# Antibody Fv variants against a Falkowbacteria Rrf2 family regulator

An arginine on a β-strand stood out at this site, meeting both chains of the antibody in the starting model. It belonged to the target, an Rrf2 family transcriptional regulator from Candidatus Falkowbacteria, or possibly one domain of that protein. All structures and shifts in binding described here came from computation, and none was checked by experiment.

Target sequence: MFQISAKTDYGLLIMLELARHTDQVVPLSPLAKRLKVSSPYLSQIANHLQKAGLIISREGSGGGYTLARPASKIEVMSVLEALSGEMKVRCTHSGGACPHFRDCGLKSAWPILIDDIKLSLSKRTLSSLLKQTI

Starting Fv: VH: EVQLVESGGGLVQPGGSLRLSCEASEIISNNYSMNWVRQAPGKGLEWVSIIDRKNYIDYADSVKGRFTISRDNSKNTMYLQMNSLRAEDTAVYYCARDLLPRTPGFWGQGTLVTVSS VL: QSVLTQPPSVSAAPGQKVTISCSGSSSNIGRFFVSWYQQLPGTAPKLLIYDNNKRPSGIPDRFSGSKSGTSATLGITGLQTGDEADYYCGTYDEDLEYMVFGGGTKLTVL

Co-folded model of the target and the binder:
Amino acid sequence: MFQISAKTDYGLLIMLELARHTDQVVPLSPLAKRLKVSSPYLSQIANHLQKAGLIISREGSGGGYTLARPASKIEVMSVLEALSGEMKVRCTHSGGACPHFRDCGLKSAWPILIDDIKLSLSKRTLSSLLKQTI
Amino acid sequence: EVQLVESGGGLVQPGGSLRLSCEASEIISNNYSMNWVRQAPGKGLEWVSIIDRKNYIDYADSVKGRFTISRDNSKNTMYLQMNSLRAEDTAVYYCARDLLPRTPGFWGQGTLVTVSS
Amino acid sequence: QSVLTQPPSVSAAPGQKVTISCSGSSSNIGRFFVSWYQQLPGTAPKLLIYDNNKRPSGIPDRFSGSKSGTSATLGITGLQTGDEADYYCGTYDEDLEYMVFGGGTKLTVL
């Protein structure tokens, strides 16, 4: 049912690359080459992560990025929301855009289900994800 | 030129409460990562708490549940509410602004908190 | 006791060189950037070194930093009497999950 966007996938890959190299400033060009995408494309994704306060742009020789806080203090849900926006369903957040809104037996249930999904994902950290990918 | 001025220190009995303030200089930008770091008399530095630019908050285990960090960006001021104070909390409390993540680069002068009967 | 170990004191004559060590582990120095702080008598700490070996603006180049494995070193050349201070290393510790400082080193310039 859920489909992870290319933007979200590459954004998680950026975060994992930074989490592997916590004592250096990490340029994105080598990652872009390895993933066979343009450096400007990864830089646009990095800009979203930076605006969300998850990574810091670093100047100087070489340039690049570091995590804004330790990987164990970064929830995976925060990365997903930075790249894809808040998780929501059309019925409850579109103010009745669903044609069944007034008669829908699920309108009170969807906020609860979405909150449960958000809570479950918020228990995963970037550090715990990194350990699973090794 | 960042200048930080702490206030609100003093003498308090064990179990008491105290609220520290850290006022930043008149420089307009208000949205920095800010720390509290303390130093017991004759001892080294101990990190206490952080509030980052996106309001992520963290505490040292020794103060978690008793201390609360907050900020009011309209006043360029950070606070530390200290409850259930113990003798071990006796220290000079510094506020400090990060230059880079978890790298306090700009420090205030400190304010003394003494917890004794 | 800090997880970062520094010698309690070091001393040297004016004009000489001194190094101050900071020993940690793979959960801290071995994995994260190290910073160094100077605390002159009666004053607040001041950042000397960040990112292992970089100086903030206004810090003279006679202060240097390095890191190897799980240890970091602050180097001070051309010692001056005004360098007499306490020096602290600082870094993040993955196991404790917060920032830690070394116990401090008192530098005496004789």
């Amino acid at each position: 049912m859920f489909q992870i966007s290319a933007k979200t996938d590459y954004g998680l890959l950026i975060m994992l690359e930074l989490a592997r190299h916590t004592d250096q400033v990490v340029p994105l060009s080598p990652l872009a080459k390895r993933l066979k995408v343009s450096s400007p494309y990864l830089s646009q994704i990095a800009n979203h992560l930076q605006k969300a306060g998850l990574i810091i742009s670093r100047e100087g020789s070489g340039g690049g990025y570091t995590l804004a806080r330790p990987a164990s203090k970064i929830e995976v849900m925060s990365v997903l929301e930075a790249l894809s926006g808040e998780m929501k369903v059309r019925c409850t957040h579109s103010g009745g855009a669903c044609p069944h809104f007034r008669d829908c037996g699920l309108k009170s249930a969807w906020p609860i289900l979405i909150d449960d999904i958000k809570l479950s994902l918020s228990k995963r950290t970037l550090s715990s994800l990194l350990k699973q990918t090794i | 030129e960042v200048q930080l001025v702490e206030s609100g220190g003093g003498l308090v009995q064990p179990g008491g409460s105290l609220r520290l303030s850290c006022e930043a200089s008149e420089i307009i930008s208000n949205n920095y990562s800010m720390n509290w770091v303390r130093q017991a008399p004759g001892k080294g530095l101990e990190w206490v708490s952080i509030i980052d630019r996106k309001n992520y908050i963290d505490y040292a285990d020794s103060v978690k549940g008793r201390f609360t960090i907050s900020r009011d960006n309209s006043k360029n001021t950070m606070y530390l509410q200290m409850n259930s104070l113990r003798a071990e909390d006796t220290a000079v409390y510094y506020c400090a602004r990060d230059l880079l993540p978890r790298t306090p680069g700009f420090w205030g002068q400190g304010t003394l908190v003494t917890v004794s009967s | 006791q800090s997880v970062l170990t520094q010698p309690p004191s070091v001393s040297a004559a004016p004009g000489q060189k001194v190094t101050i060590s900071c020993s940690g582990s793979s959960s801290n120095i071995g994995r994260f950037f190290v910073s160094w702080y100077q605390q002159l008598p009666g004053t607040a700490p001041k950042l000397l070194i960040y990112d292992n070996n970089k100086r903030p603006s206004g810090i003279p180049d006679r202060f240097s930093g390095s890191k190897s494995g799980t240890s970091a070193t602050l180097g001070i050349t051309g010692l001056q009497t005004g360098d007499e201070a306490d020096y602290y290393c600082g870094t993040y510790d993955e196991d404790l999950e917060y920032m830690v400082f070394g116990g401090g080193t008192k530098l005496t310039v004789l």

Heavy and light chain residues are prefixed H: and L: and numbered sequentially along each chain, while target residues have no prefix. The strand arginine, Arg58, formed a salt bridge with L:Asp51 and lay against H:Leu100. Nearby, Arg69 paired with H:Asp52, and Lys73 with H:Asp58 and L:Glu97. CDR-L1 ran along the target from Ala19 to Gln24. Each variant was made from the best design so far, called the template.

## L:Tyr92 to Trp

The L:Tyr92 to Trp variant was built from the starting design and was predicted to bind neither more strongly nor more weakly. In CDR-L3, the tyrosine had rested on Pro70 and hydrogen-bonded to Ser72. Tryptophan kept the proline contact and traded the hydrogen bond for packing on Lys73, apparently an even exchange. The template stayed as it was.

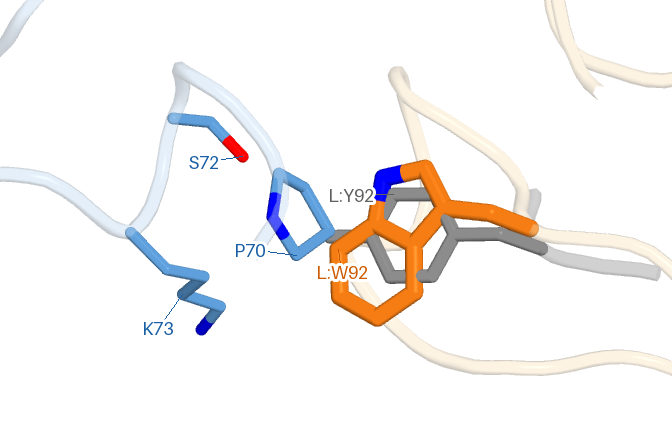
L:Tyr92 to Trp beside Pro70, Ser72 and Lys73, with the old side chain in gray, the new one in orange and target residues in blue. Only one of the repeated predictions is pictured each time, with dashes for its possible hydrogen bonds; the text counts only contacts that most of the models share.

## H:Lys54 to Tyr

Upon changing H:Lys54 to Tyr, the modelled complex formed less readily. This CDR-H2 lysine had hydrogen-bonded to the backbone of Lys51 and packed on Ala52 and Gly53, where a target helix ends. Tyrosine kept those contacts and added a bond to the Gln50 backbone, while L:Phe33 picked up Thr22. The extra contacts did not explain the loss, but a positive charge may suit the exposed carbonyls of a helix end better than a phenol does. Lysine was retained.

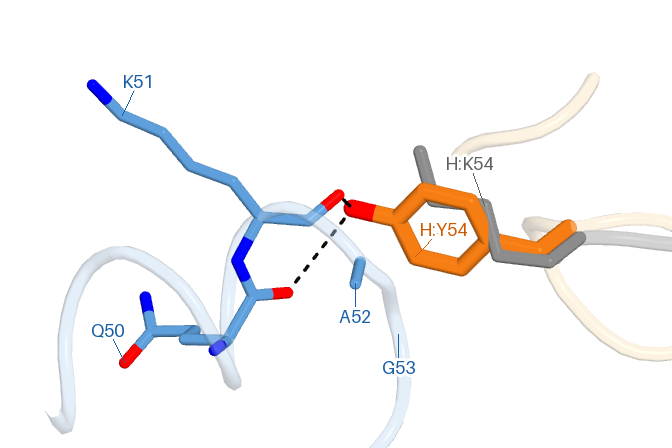
H:Lys54 to Tyr with Gln50, Lys51, Ala52 and Gly53.

## H:Arg53 to Lys and L:Tyr92 to Phe

Changing H:Arg53 to Lys along with L:Tyr92 to Phe reduced predicted binding. The CDR-H2 arginine had no stable contact, and lysine only grazed Gly53. Phenylalanine stayed on Pro70 but lacked the hydroxyl that had bonded to Ser72. That may have mattered, although tryptophan had given up the same bond at no net cost. Neither change could be singled out, and both were dropped.

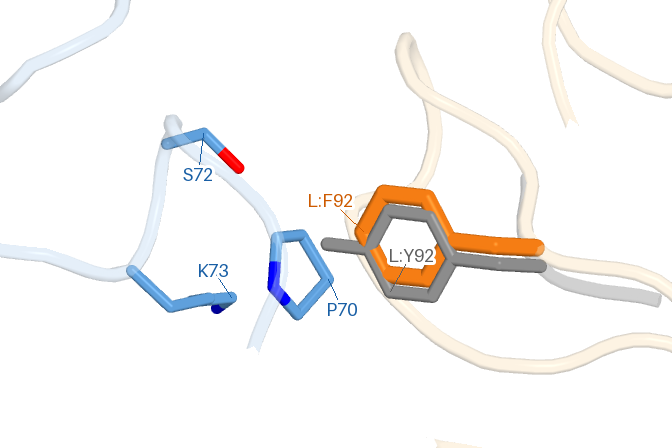
L:Tyr92 to Phe with Pro70, Ser72 and Lys73.

## H:Leu100 to Tyr

Once H:Leu100 was changed to Tyr, the computed interaction was strengthened. Both side chains packed on Arg58 from CDR-H3, so the partner was the same. An aromatic ring can stack against a guanidinium group and attract its charge, which leucine cannot, and this plausibly accounted for the gain. The variant became the template.

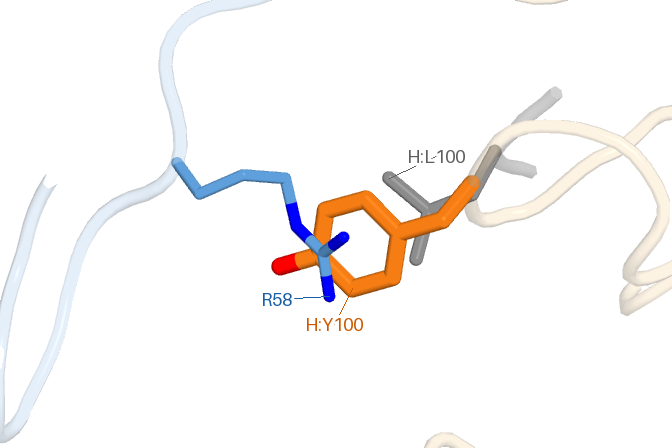
H:Leu100 to Tyr next to Arg58.

## H:Arg53 to Phe

For H:Arg53 to Phe, predicted binding was higher. In this template the arginine merely brushed Gln50, whereas phenylalanine settled onto Gly53, Ile56 and Ala68. That small nonpolar patch probably welcomed a hydrophobic ring while offering little to either arginine or lysine. The change was carried forward alongside H:Tyr100.

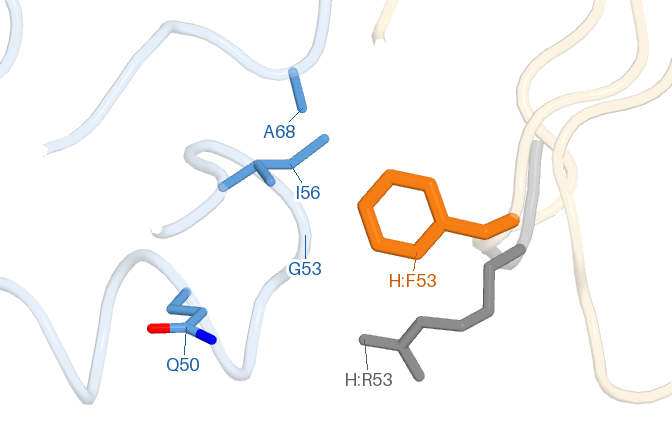
H:Arg53 to Phe with Gln50, Gly53, Ile56 and Ala68.

## L:Asp51 to His and L:Glu97 to Gln

The variant combining L:Asp51 to His with L:Glu97 to Gln showed a large loss of predicted affinity. In CDR-L2, the salt bridge to Arg58 gave way to glancing contacts with Val25 and Arg58. In CDR-L3, glutamine still packed on Lys73 and made a hydrogen bond involving backbone, but that salt bridge was gone too. Removing acids from a basic surface was the likely cause, though the share of each was unknown. The template kept both.

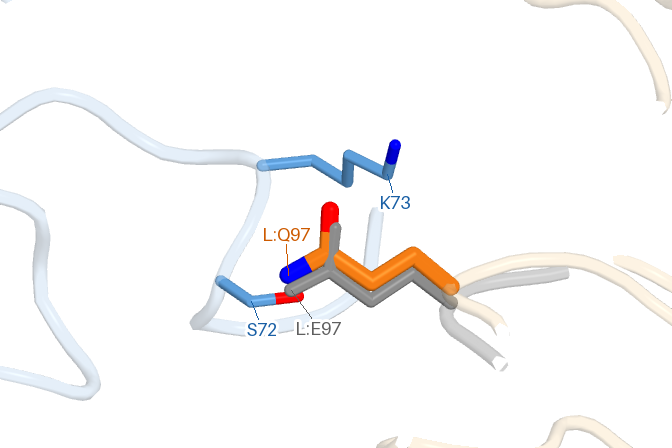
L:Glu97 to Gln with Ser72 and Lys73.

## H:Asn31 to Lys

The H:Asn31 to Lys variant was modelled as neither a stronger nor a weaker binder than the template. Neither residue made a lasting target contact from this CDR-H1 position, which probably explained the indifference. The change was not adopted.

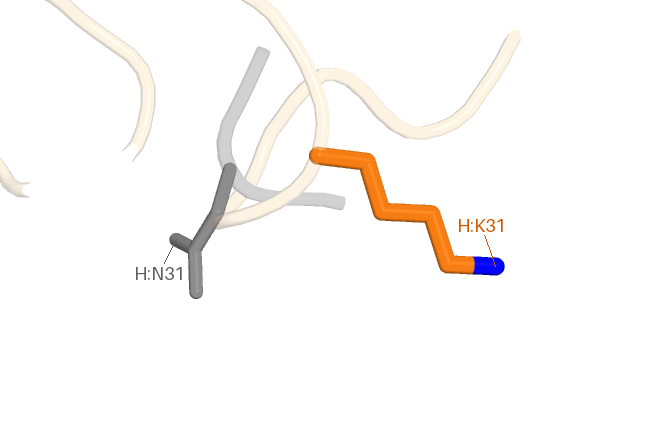
H:Asn31 to Lys, with no target residue near enough to be drawn.

## L:Phe32 to Tyr

With L:Phe32 changed to Tyr, the complex was predicted to form about as readily. Both rings lay on Thr22 from CDR-L1, and the added hydroxyl found no partner. Phenylalanine stayed in the template.

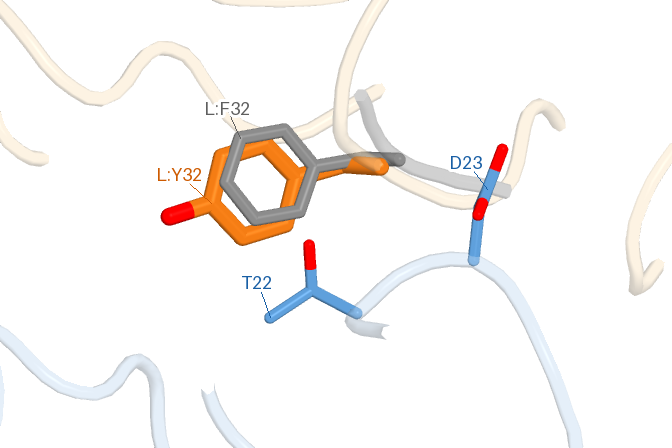
L:Phe32 to Tyr with Thr22 and Asp23.

## L:Phe33 to Gln

Changing L:Phe33 to Gln sharply reduced predicted binding. The phenylalanine had packed on Asp23 and Gln24 in a target loop. The glutamine variant could not be placed on the target reliably, so its contacts were unknown. A flexible amide may have been unable to replace the broad surface of the ring, and the variant was set aside.

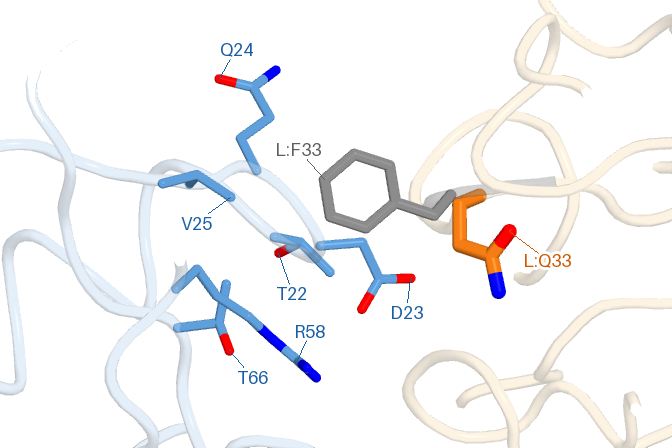
L:Phe33 to Gln with Thr22, Asp23, Gln24, Val25, Arg58 and Thr66.

## L:Arg31 to Trp

Once L:Arg31 was changed to Trp, the computed interaction was severely undermined. The arginine had hydrogen-bonded to the backbone of Ala19, near a helix end, while its own backbone bonded to Thr22 and Asp23. No dependable binding arrangement emerged for tryptophan. Its rigid, uncharged ring may have disrupted this network, and the template kept arginine.

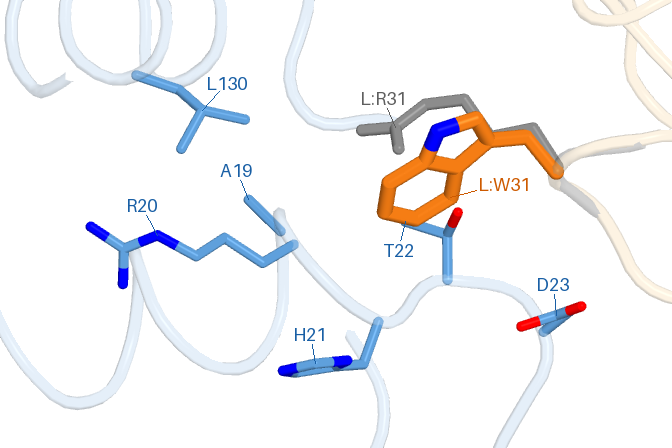
L:Arg31 to Trp, laid onto the template's pose, with Ala19, Arg20, His21, Thr22, Asp23 and Leu130.

## L:Gly30 to Tyr

For L:Gly30 to Tyr, predicted binding was lower. Both residues made only marginal contact with Asp23, so the interface offered no explanation. Glycine may have allowed a backbone shape that CDR-L1 needed, and it was retained.

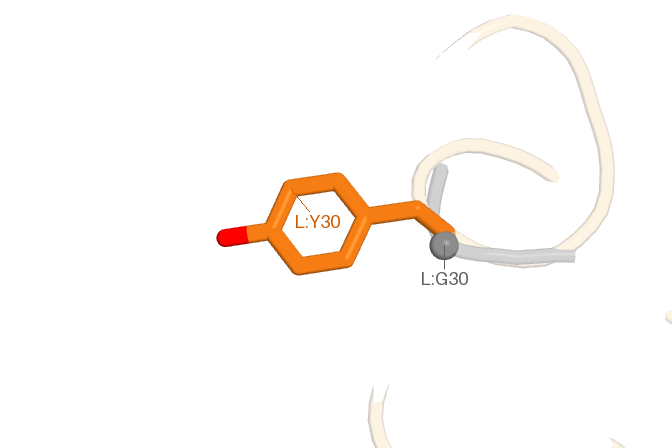
L:Gly30 to Tyr, with no target residue within drawing range.

## H:Pro101 to Thr and L:Tyr98 to Glu

The variant pairing H:Pro101 to Thr with L:Tyr98 to Glu gained predicted affinity. The CDR-H3 proline had packed on Ile56 and Ala68. Threonine stayed on Ile56 and hydrogen-bonded to the Ala68 backbone, which proline could not do. Position 98 in CDR-L3 had no persistent contact before or after, though an added acid might complement the basic site from a distance. The contributions were not separated, and both changes entered the template.

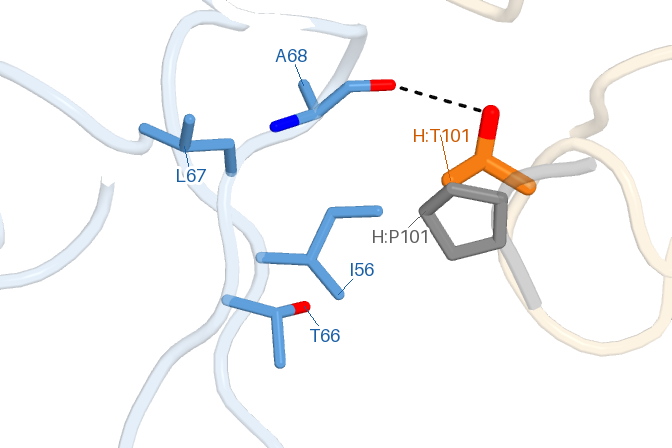
H:Pro101 to Thr with Ile56, Thr66, Leu67 and Ala68.

## H:Lys54 to Leu

The H:Lys54 to Leu variant, built from the new template, was predicted to be a much weaker binder. Leucine still packed on Ala52 and Gly53 but could not bond to the Lys51 backbone. Elsewhere, H:Phe53 and H:Thr101 lost their contacts with Ala68, and L:Lys67 no longer packed on Asp23. Since tyrosine had kept the Lys51 bond and still fallen short, lysine's charge or flexibility probably mattered as well. The template was unchanged.

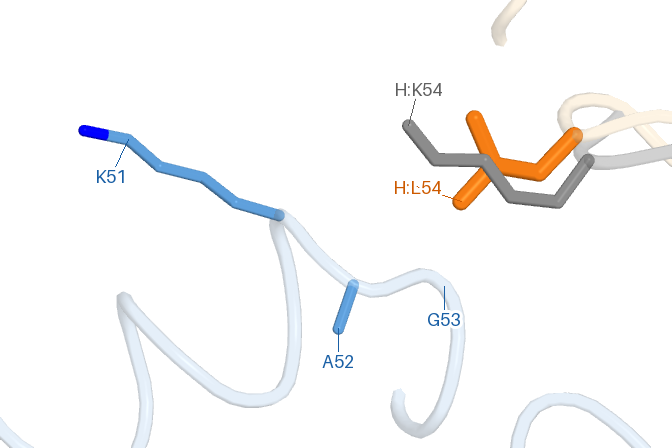
H:Lys54 to Leu with Lys51, Ala52 and Gly53.

## L:Arg31 to Tyr and L:Phe33 to Ile

Upon changing L:Arg31 to Tyr and L:Phe33 to Ile, the modelled complex formed far less readily. Tyrosine still bonded to the Ala19 backbone but only packed on Thr22. Isoleucine packed on Asp23 and bonded to it through backbone, losing the ring's contacts with Gln24 and Thr66.

The antibody also shifted on the target. H:Thr101 left Ile56 and Ala68 for a hydrogen bond with Arg58, H:Arg102 paired with Asp23, and the salt bridge from L:Asp51 to Arg58 broke. This suggested that CDR-L1 helped position the whole Fv, though neither change could be blamed alone. Both were discarded.

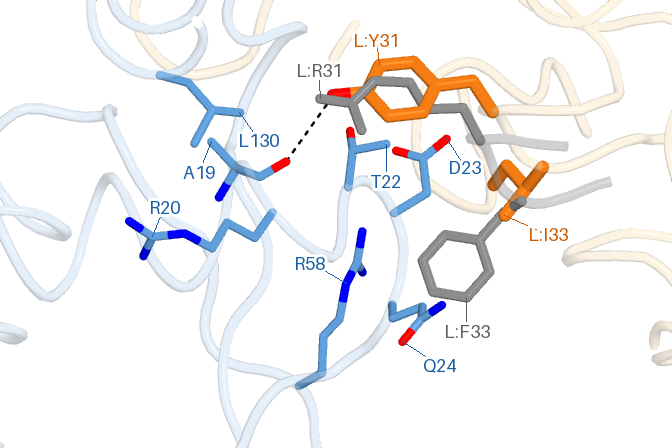
L:Arg31 to Tyr and L:Phe33 to Ile with Ala19, Arg20, Thr22, Asp23, Gln24, Arg58 and Leu130.

## Final design

The best design carried H:Arg53 to Phe, H:Leu100 to Tyr, H:Pro101 to Thr and L:Tyr98 to Glu. It was predicted to bind far better than the starting Fv, and its interface was modelled with confidence.

Final Fv: VH: EVQLVESGGGLVQPGGSLRLSCEASEIISNNYSMNWVRQAPGKGLEWVSIIDFKNYIDYADSVKGRFTISRDNSKNTMYLQMNSLRAEDTAVYYCARDLYTRTPGFWGQGTLVTVSS VL: QSVLTQPPSVSAAPGQKVTISCSGSSSNIGRFFVSWYQQLPGTAPKLLIYDNNKRPSGIPDRFSGSKSGTSATLGITGLQTGDEADYYCGTYDEDLEEMVFGGGTKLTVL

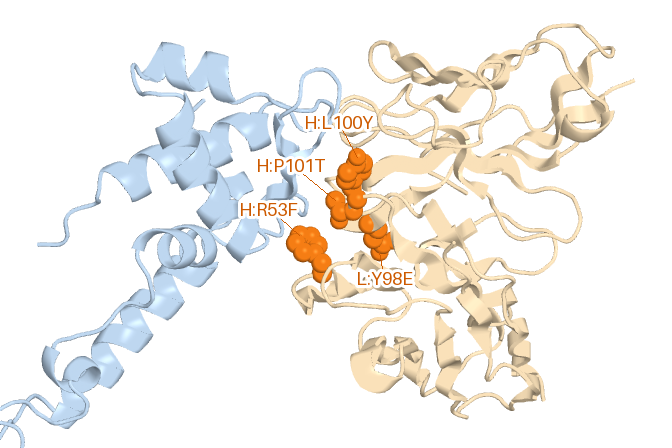
The final complex, with the target in pale blue, the antibody in pale orange and side chains that differ from the start as orange spheres.

## What the predictions favored

The predictions favored aromatic rings at H:53, over Gly53, Ile56 and Ala68, and at H:100, against Arg58. A small hydrogen-bonding residue at H:101 fitted beside them, though it was only tested together with L:Glu98. The best design also kept acids facing the target's basic residues: L:Asp51 at Arg58, H:Asp52 at Arg69, and H:Asp58 and L:Glu97 at Lys73.

Long, positively charged side chains were preferred at H:54 and L:31, where they reached target backbone near helix ends, and CDR-L1 did best with L:Gly30 and L:Phe33. There was some latitude at H:31, L:32 and L:92, which accepted lysine, tyrosine and tryptophan respectively. The changes to avoid were uncharged replacements for H:Lys54 or L:Arg31, loss of the ring at L:33, bulk at L:30, and removing L:Asp51 and L:Glu97 together.